Mutating a nanobody against the cell fate regulator YlbF

The site on YlbF, a YheA/YmcA/DUF963 family protein from Oscillospiraceae, poses a problem of mixed chemistry. Its helices present acidic side chains, which are costly to strip of water, alongside small residues and a group of aromatic and aliphatic ones. The binder that has to cover this surface is a 119-residue nanobody. All structures and outcomes here come from computation, and none reflects a measured affinity.

Target sequence: MNVIELTRQLGKAIQEDERYKKYEAACALNDTDTEIQNEIGKFNQMRQDLSVEMRKPDKDADRLTTLDHDIKELYEKIMAMPKMVEYNEAKADIDALMKSVYYILQQSANGEDPETCPAQAPSGCSGSCSTCGGCG

Starting nanobody: QVKLEESGGGLVQAGRSLRLSCAASEHTFSSYSNGWFRQAPGKERESVAVISNRLGRTSYADSVKGRFTISRDNAKKTLYLQMNSLKPEDTAVYYCAAIPGDPFGERSWGQGTQVTVSS

The two are predicted to dock like this:
Amino acid sequence: MNVIELTRQLGKAIQEDERYKKYEAACALNDTDTEIQNEIGKFNQMRQDLSVEMRKPDKDADRLTTLDHDIKELYEKIMAMPKMVEYNEAKADIDALMKSVYYILQQSANGEDPETCPAQAPSGCSGSCSTCGGCG
Amino acid sequence: QVKLEESGGGLVQAGRSLRLSCAASEHTFSSYSNGWFRQAPGKERESVAVISNRLGRTSYADSVKGRFTISRDNAKKTLYLQMNSLKPEDTAVYYCAAIPGDPFGERSWGQGTQVTVSS
């Protein structure tokens, strides 16, 4: 079996993973929650109102400050809604899985043993891996 | 951006039906969830029905449950809203929307189609 065929099998395994299934379900629930969708609509309208005010030659500084405050407050309200919390947790889990998948593949391409290399970069690595131990 | 064009609006008597269509002019239709939203004069735009691009899950505003049905045809890149047992309260401009995967991402909207329900 060649590399492309194995990669297609990996893709299938990803879609069978409980993290992927949880993420798929959370996306569908979030997208179809009418309260969340209405609140996001209000958020986007306020951002548009702020943008319009910012473009005025005689822009009202108090209105800008109020809109900025209200946008931040609405954002925090939306982020606290239960289905949004569940969405963000599910997204973090699938993102972590994919990061590990990419890391193992990257290490393999760099000559490391894929059976023994860590599934993720060691703690303490910056944007440059010059300070990282053994992970390349 | 996804271009969306609504059609099928009009004036109908209460108790009758209308079918709205929304044609997407771009090839990325299947990567978006889709929805119908409506806005009556002096009111905020509200979600009416949404269909997820994942798992086929649908939802409806309480005010339209059992009367409205959302569906999509990915091959035709078309979203539908079947509106049965129409009431005067359903009078609004109806908008088709493409909903991005990022919840806070900018939505794409059509120009809207007027639905007017007379008593």
């Amino acid at each position: 079996m060649n590399v492309i065929e194995l990669t297609r099998q990996l893709g299938k395994a990803i879609q069978e993973d409980e993290r992927y299934k949880k993420y798929e379900a959370a996306c569908a629930l979030n997208d179809t929650d009418t309260e969340i969708q209405n609140e996001i609509g209000k958020f986007n309208q306020m951002r548009q109102d702020l943008s319009v005010e910012m473009r005025k030659p005689d822009k009202d500084a108090d209105r800008l400050t109020t809109l900025d405050h209200d946008i931040k407050e609405l954002y925090e309200k939306i982020m606290a809604m239960p289905k949004m919390v569940e969405y963000n947790e599910a997204k973090a889990d699938i993102d972590a899985l994919m990061k590990s998948v990419y890391y193992i593949l990257q290490q393999s391409a760099n000559g490391e043993d894929p059976e023994t290399c860590p599934a993720q970069a060691p703690s303490g690595c910056s944007g440059s891996c010059s300070t990282c131990g053994g992970c390349g | 951006q996804v271009k969306l064009e609504e059609s099928g609006g009009g004036l109908v008597q209460a108790g009758r039906s209308l079918r709205l269509s929304c044609a997407a002019s771009e090839h990325t239709f299947s990567s978006y969830s889709n929805g119908w939203f409506r806005q009556a004069p002096g009111k905020e735009r509200e979600s009416v029905a949404v269909i997820s691009n994942r798992l086929g899950r649908t939802s409806y505003a309480d005010s339209v449950k059992g009367r409205f049905t959302i569906s999509r045809d990915n091959a035709k890149k078309t979203l539908y809203l079947q509106m049965n047992s129409l009431k005067p309260e359903d009078t609004a401009v109806y908008y088709c929307a493409a909903i991005p995967g990022d919840p806070f991402g900018e939505r794409s909207w059509g120009q809207g189609t007027q639905v007017t329900v007379s008593s």

Numbering is sequential along each chain, not by an antibody scheme. At the start, the binder's CDR2 lies along the target from Glu24 to Thr32, while CDR3 reaches target Phe43, Tyr75, Met84 and their neighbors. Each round mutates the parent, the best design so far, and is compared with it.

1. Arg54Phe, in CDR2, is predicted to weaken binding greatly. The arginine rests against target Glu24 and Cys27 and forms a salt bridge with Glu24, whereas the mutant cannot be placed reliably on the target. Trading a flexible cation for a rigid ring may be the cause. The starting design remains the parent.

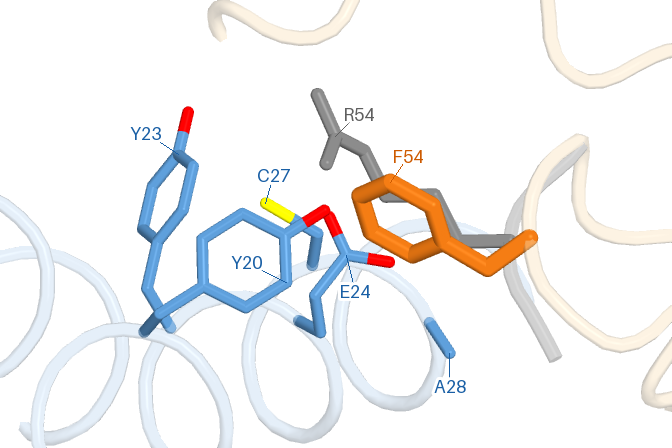
Arg54Phe laid onto the parent's pose near target Tyr20, Glu24 and Cys27, with the old side chain gray, the new one orange and target residues blue. Dashes in these pictures mark polar contacts in a single prediction; the text goes by what most predictions agree on, which may be fewer bonds.

2. Ser52Thr and Arg54Val, both in CDR2, are together predicted to strengthen binding. Position 52 moves from touching target Ala28 to contacting and hydrogen bonding with target Glu24. Val54 gives up the salt bridge and sits against target Gln15 and Tyr20, while binder Tyr32 gains contact with target Tyr23, Glu24 and Cys27. Threonine may take over as the acid's partner, but neither mutation can be credited alone. Both are carried forward.

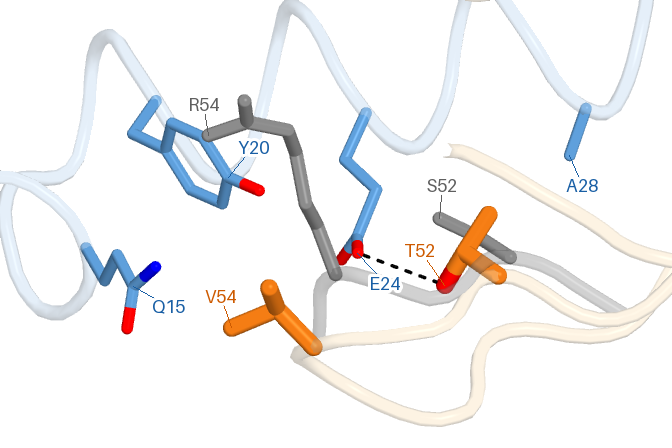
Ser52Thr and Arg54Val, with the earlier binder laid onto the mutant's pose, beside target Gln15, Tyr20, Glu24 and Ala28.

3. Phe104Tyr, in CDR3, is computed to be unfavorable. Both rings touch target Ile40, Phe43, Tyr75 and Ile78, but tyrosine loses Met79. New hydrogen bonds, from its backbone to target Asn44 and from binder Glu44 to target Asn38, do not compensate. The hydroxyl probably suits this nonpolar patch poorly, and Phe104 stays.

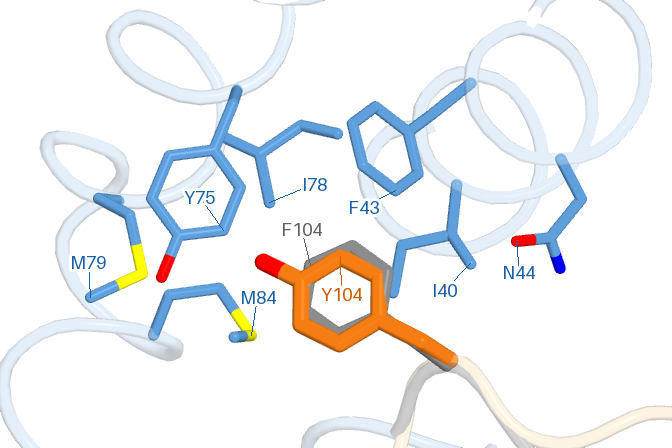
Phe104Tyr among target Ile40, Phe43, Asn44, Tyr75, Ile78, Met79 and Met84.

4. For Val54Glu, the predicted effect is strongly negative. Valine contacts target Gln15 and Tyr20, while the mutant has no dependable bound structure. Repulsion from nearby target Glu24 is a plausible reason, though there are no contacts to confirm it. Val54 is retained.

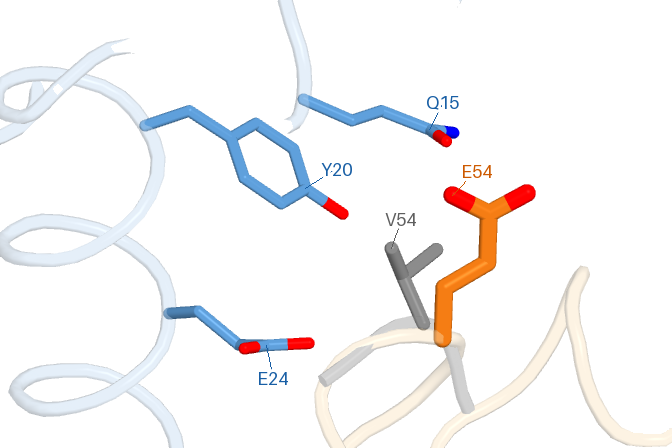
Val54Glu laid onto the parent's pose near target Gln15, Tyr20 and Glu24.

5. Ser33Arg, in CDR1, is predicted to boost binding. Serine only grazes target Asp31, whereas arginine forms a salt bridge with it and lies against target Cys27, apparently spanning a gap. In the binder's framework, Glu44 gains a hydrogen bond to target Asn38, and Glu46 and Ser47 engage target Thr34. Binder Tyr32 loses its contacts from round 2. This mutant becomes the parent.

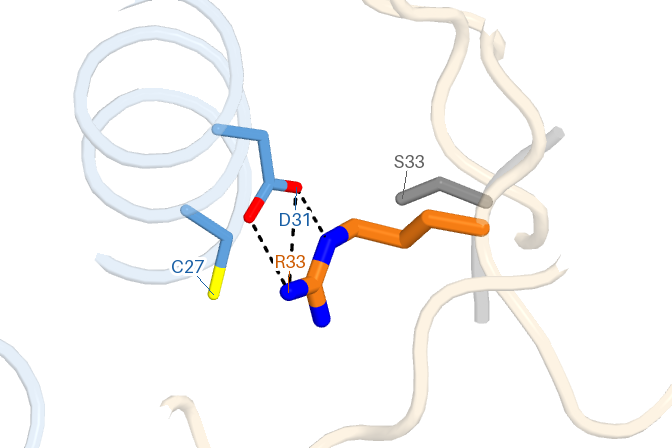
Ser33Arg beside target Cys27 and Asp31.

6. Arg33His is predicted to be tolerated, with no clear change. Histidine lacks the salt bridge and only brushes target Glu24, Cys27 and Asp31. The contacts do not explain this result, which cautions against crediting round 5 to charge pairing alone. Arg33 stays.

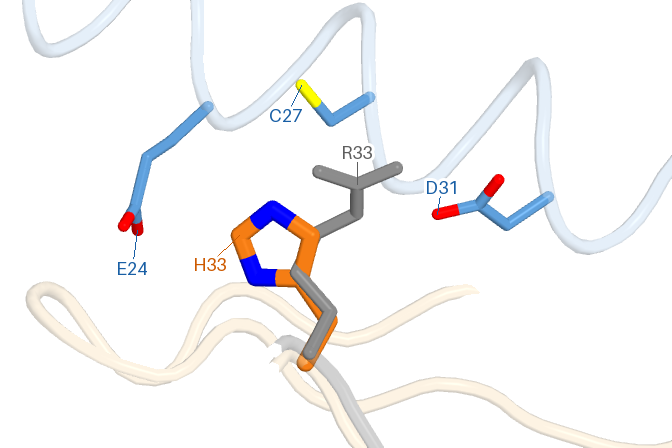
Arg33His near target Glu24, Cys27 and Asp31.

7. Gly56Leu, in CDR2, is computed to be neutral. Both residues make only marginal contact with target Glu24, so the added side chain seems to find nothing to cover. The parent is unchanged.

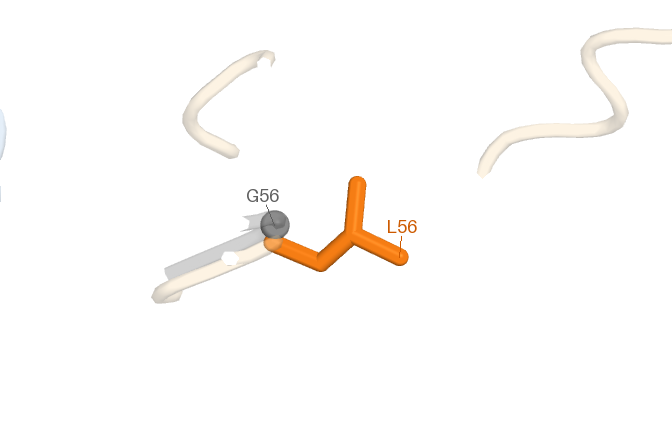
Gly56Leu, with no target residue near enough to be drawn.

8. Val50Asp, in CDR2, is predicted to diminish binding. Valine lies against target Asp31 and Thr32, and the replacement puts one carboxylate close to another at Asp31. Binder Arg107 also loses its salt bridge to that residue. These costs probably outweigh new contacts from binder Phe37 to target Gln37 and from binder Ser59 to target Ala28. Val50 is kept.

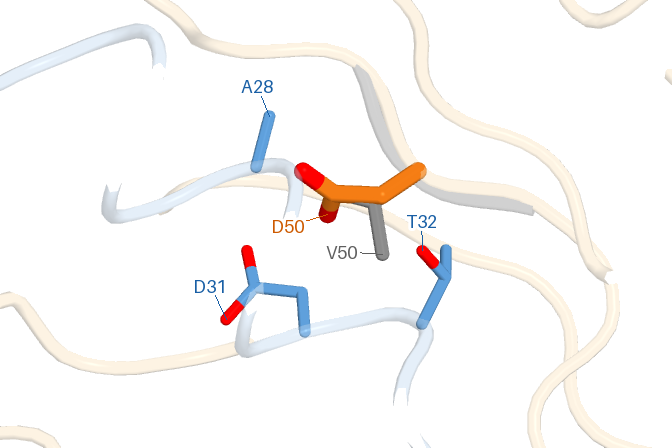
Val50Asp beside target Ala28, Asp31 and Thr32.

9. Arg57Ile, in CDR2, is predicted to be advantageous. Arginine hardly reaches target Lys21 and Glu24, while isoleucine settles against target Glu24 and Ala25. A nonpolar side chain likely covers this part of the helix better than a long, hydrated cation. Ile57 joins the parent.

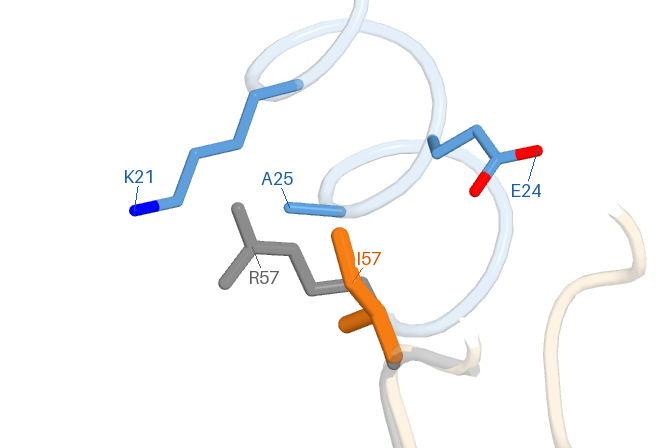
Arg57Ile near target Lys21, Glu24 and Ala25.

10. Gly101Asp, in CDR3, leaves predicted binding about the same. Faint contacts with target Tyr23 and Tyr87 give way to a hydrogen bond with Tyr23. That bond may only repay the cost of taking water from the carboxylate. Gly101 remains.

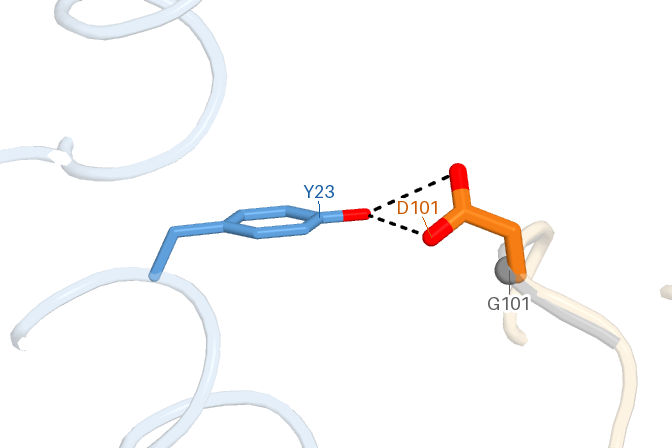
Gly101Asp beside target Tyr23.

11. Phe104Val and Arg107Pro, both in CDR3, are predicted to be tolerated as a pair, without gain. Valine keeps target Phe43, Tyr75 and a backbone hydrogen bond to Asn44, but loses Ile40, Ile78, Met79 and Met84. Proline forfeits arginine's salt bridge to target Asp31 and hydrogen bond to Gln37. Binder Glu106 gains contact with target Asn44, while some framework contacts disappear. The contacts do not account for so little cost, and neither mutation is kept.

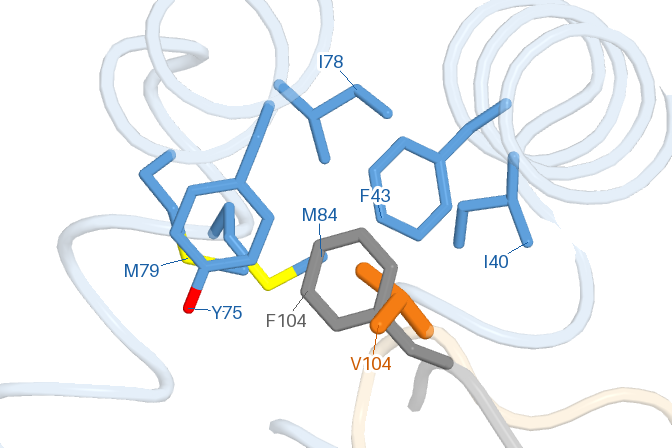
Phe104Val among target Ile40, Phe43, Tyr75, Ile78, Met79 and Met84.

12. For Ile57Tyr, the predicted effect is neutral. Tyrosine preserves the contacts with target Glu24 and Ala25 and adds Lys21. Covering the first two appears to be enough, whether with a branched chain or a ring. Ile57 stays.

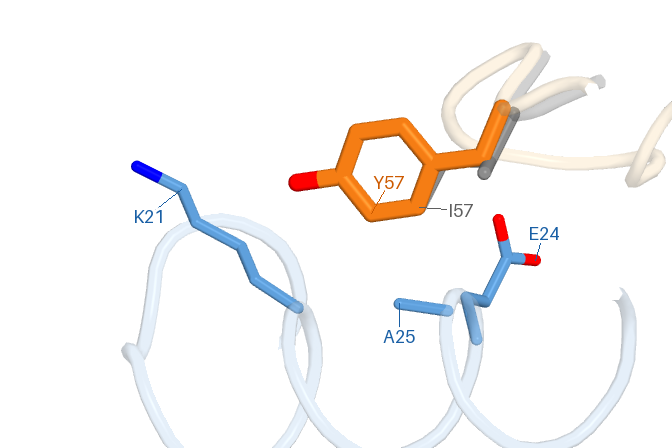
Ile57Tyr near target Lys21, Glu24 and Ala25.

13. Gly105Gln and Glu106Leu, in CDR3, are together computed to make little difference. Both original residues skim target Asn44. Leucine now rests against it, while glutamine finds no lasting partner, suggesting that these positions are peripheral. Neither mutation is carried forward.

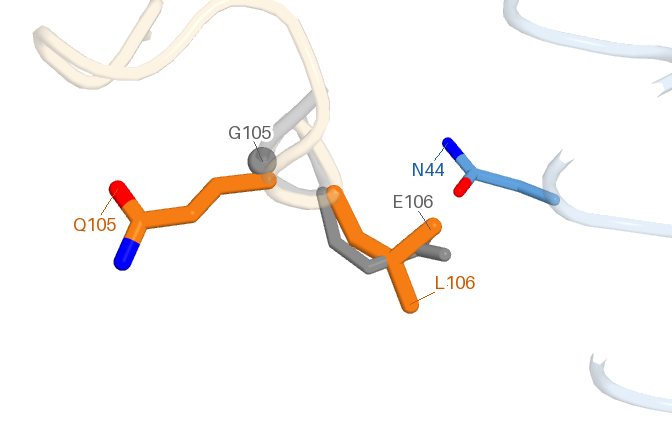
Gly105Gln and Glu106Leu near target Asn44.

14. Arg33Lys with Ile57Asp is predicted to be severely damaging. Lysine keeps the salt bridge to target Asp31 but loses Cys27. Aspartate replaces isoleucine's packing with a negative charge near target Glu24, and the backbone of binder Val54 loses its hydrogen bond to that glutamate. Repulsion is a likely contributor, although the two effects cannot be separated. The parent stands.

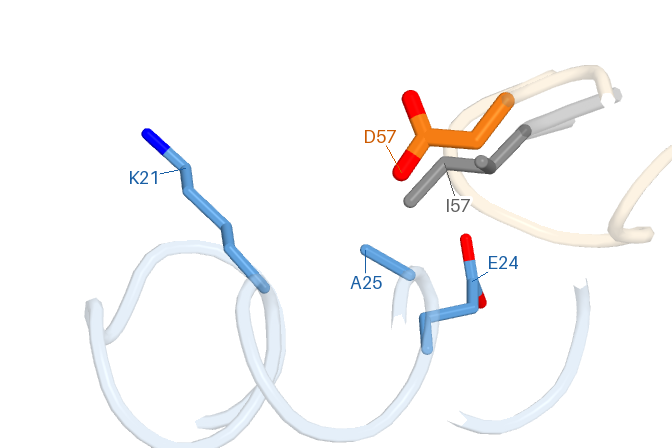
Ile57Asp near target Lys21, Glu24 and Ala25.

15. Val54Phe is predicted to weaken binding. Phenylalanine retains target Tyr20 and the backbone hydrogen bond to Glu24, but trades contact with Gln15 for packing against Glu24. Taken with rounds 1 and 4, this suggests that a compact, uncharged residue fits best here. Val54 is kept.

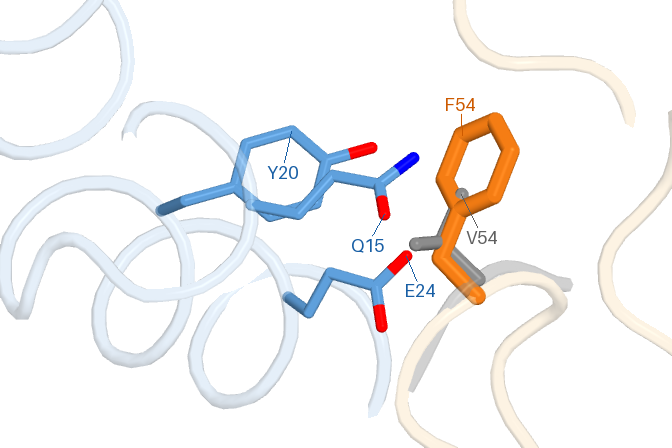
Val54Phe beside target Gln15, Tyr20 and Glu24.

16. Ser59Ile, in CDR2, is computed to be neutral. Both residues touch target Ala28 and Thr32, and isoleucine exchanges the hydrogen bond to Thr32 for contact with Leu29. Binder Arg107 swaps its salt bridge with target Asp31 for a hydrogen bond to that residue's backbone, and leans on target Gln37. The trades seem to cancel, and Ser59 remains.

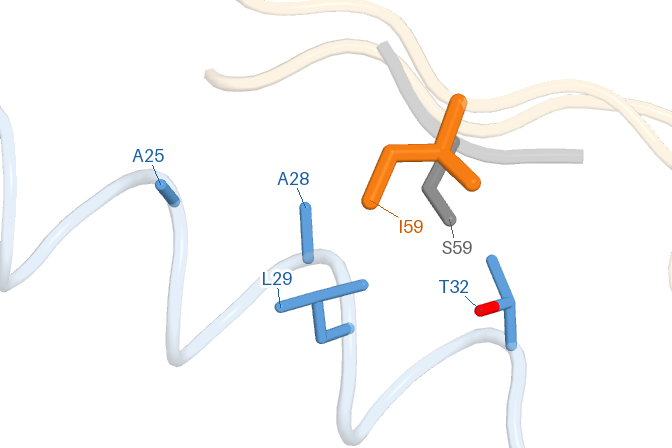
Ser59Ile near target Ala25, Ala28, Leu29 and Thr32.

17. For Pro103Asp, in CDR3, the predicted effect is negative. Proline lies against target Met84 and Tyr87. Aspartate loses Met84 but keeps Tyr87, hydrogen bonds to it and forms a salt bridge with target Lys91, while binder Arg107 adds packing against target Gln37. Proline's nonpolar surface, or its restraint of the loop, may be worth more than these gains. Pro103 stays.

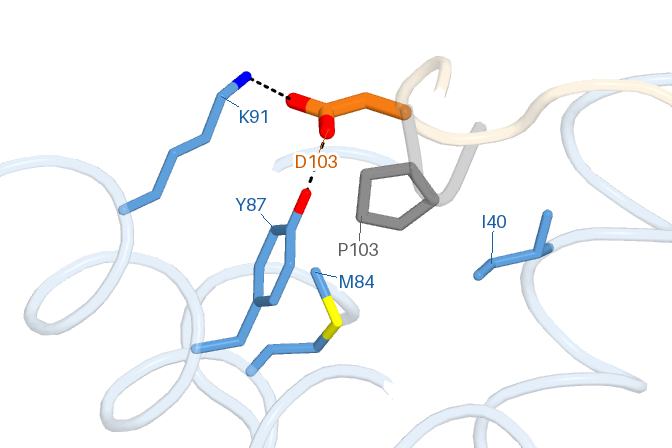
Pro103Asp among target Ile40, Met84, Tyr87 and Lys91.

The best design is the parent established in round 9, carrying Ser33Arg, Ser52Thr, Arg54Val and Arg57Ile. It is predicted to bind far better than the starting nanobody, and its interface is modelled with confidence.

Final nanobody: QVKLEESGGGLVQAGRSLRLSCAASEHTFSSYRNGWFRQAPGKERESVAVITNVLGITSYADSVKGRFTISRDNAKKTLYLQMNSLKPEDTAVYYCAAIPGDPFGERSWGQGTQVTVSS

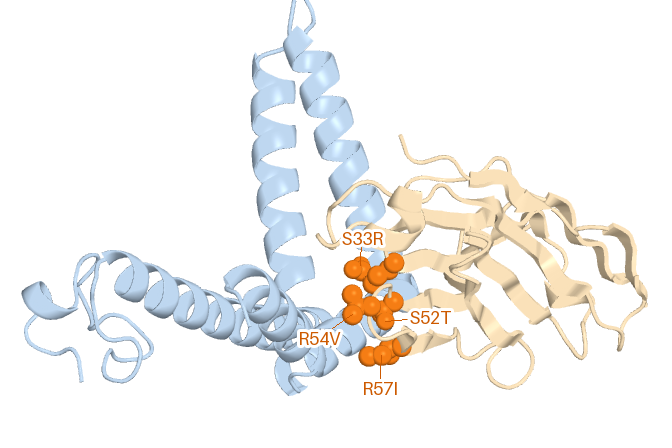
The final complex, with the target pale blue, the binder pale orange and the side chains that differ from the start as orange spheres.

The predictions favor a binder that gives the target's acids suitable partners and covers the helix around them with uncharged side chains. Near target Glu24, that means hydrogen bonds from binder Thr52 and the backbone at 54 and 55, a compact valine at 54, and isoleucine or tyrosine at 57. Near target Asp31, it means valine at binder position 50 and arginine at 33, where histidine does about as well.

On the target's hydrophobic patch, the predictions favor nonpolar residues at binder positions 103 and 104. Pro103 and Phe104 fill that role, though valine at 104 is tolerated when paired with proline at 107. The mutations tried at binder positions 56, 59, 101, 105 and 106 offer no predicted gain. The choices to avoid in the binder are acids at 50, 54, 103 and probably 57, phenylalanine at 54, and tyrosine at 104.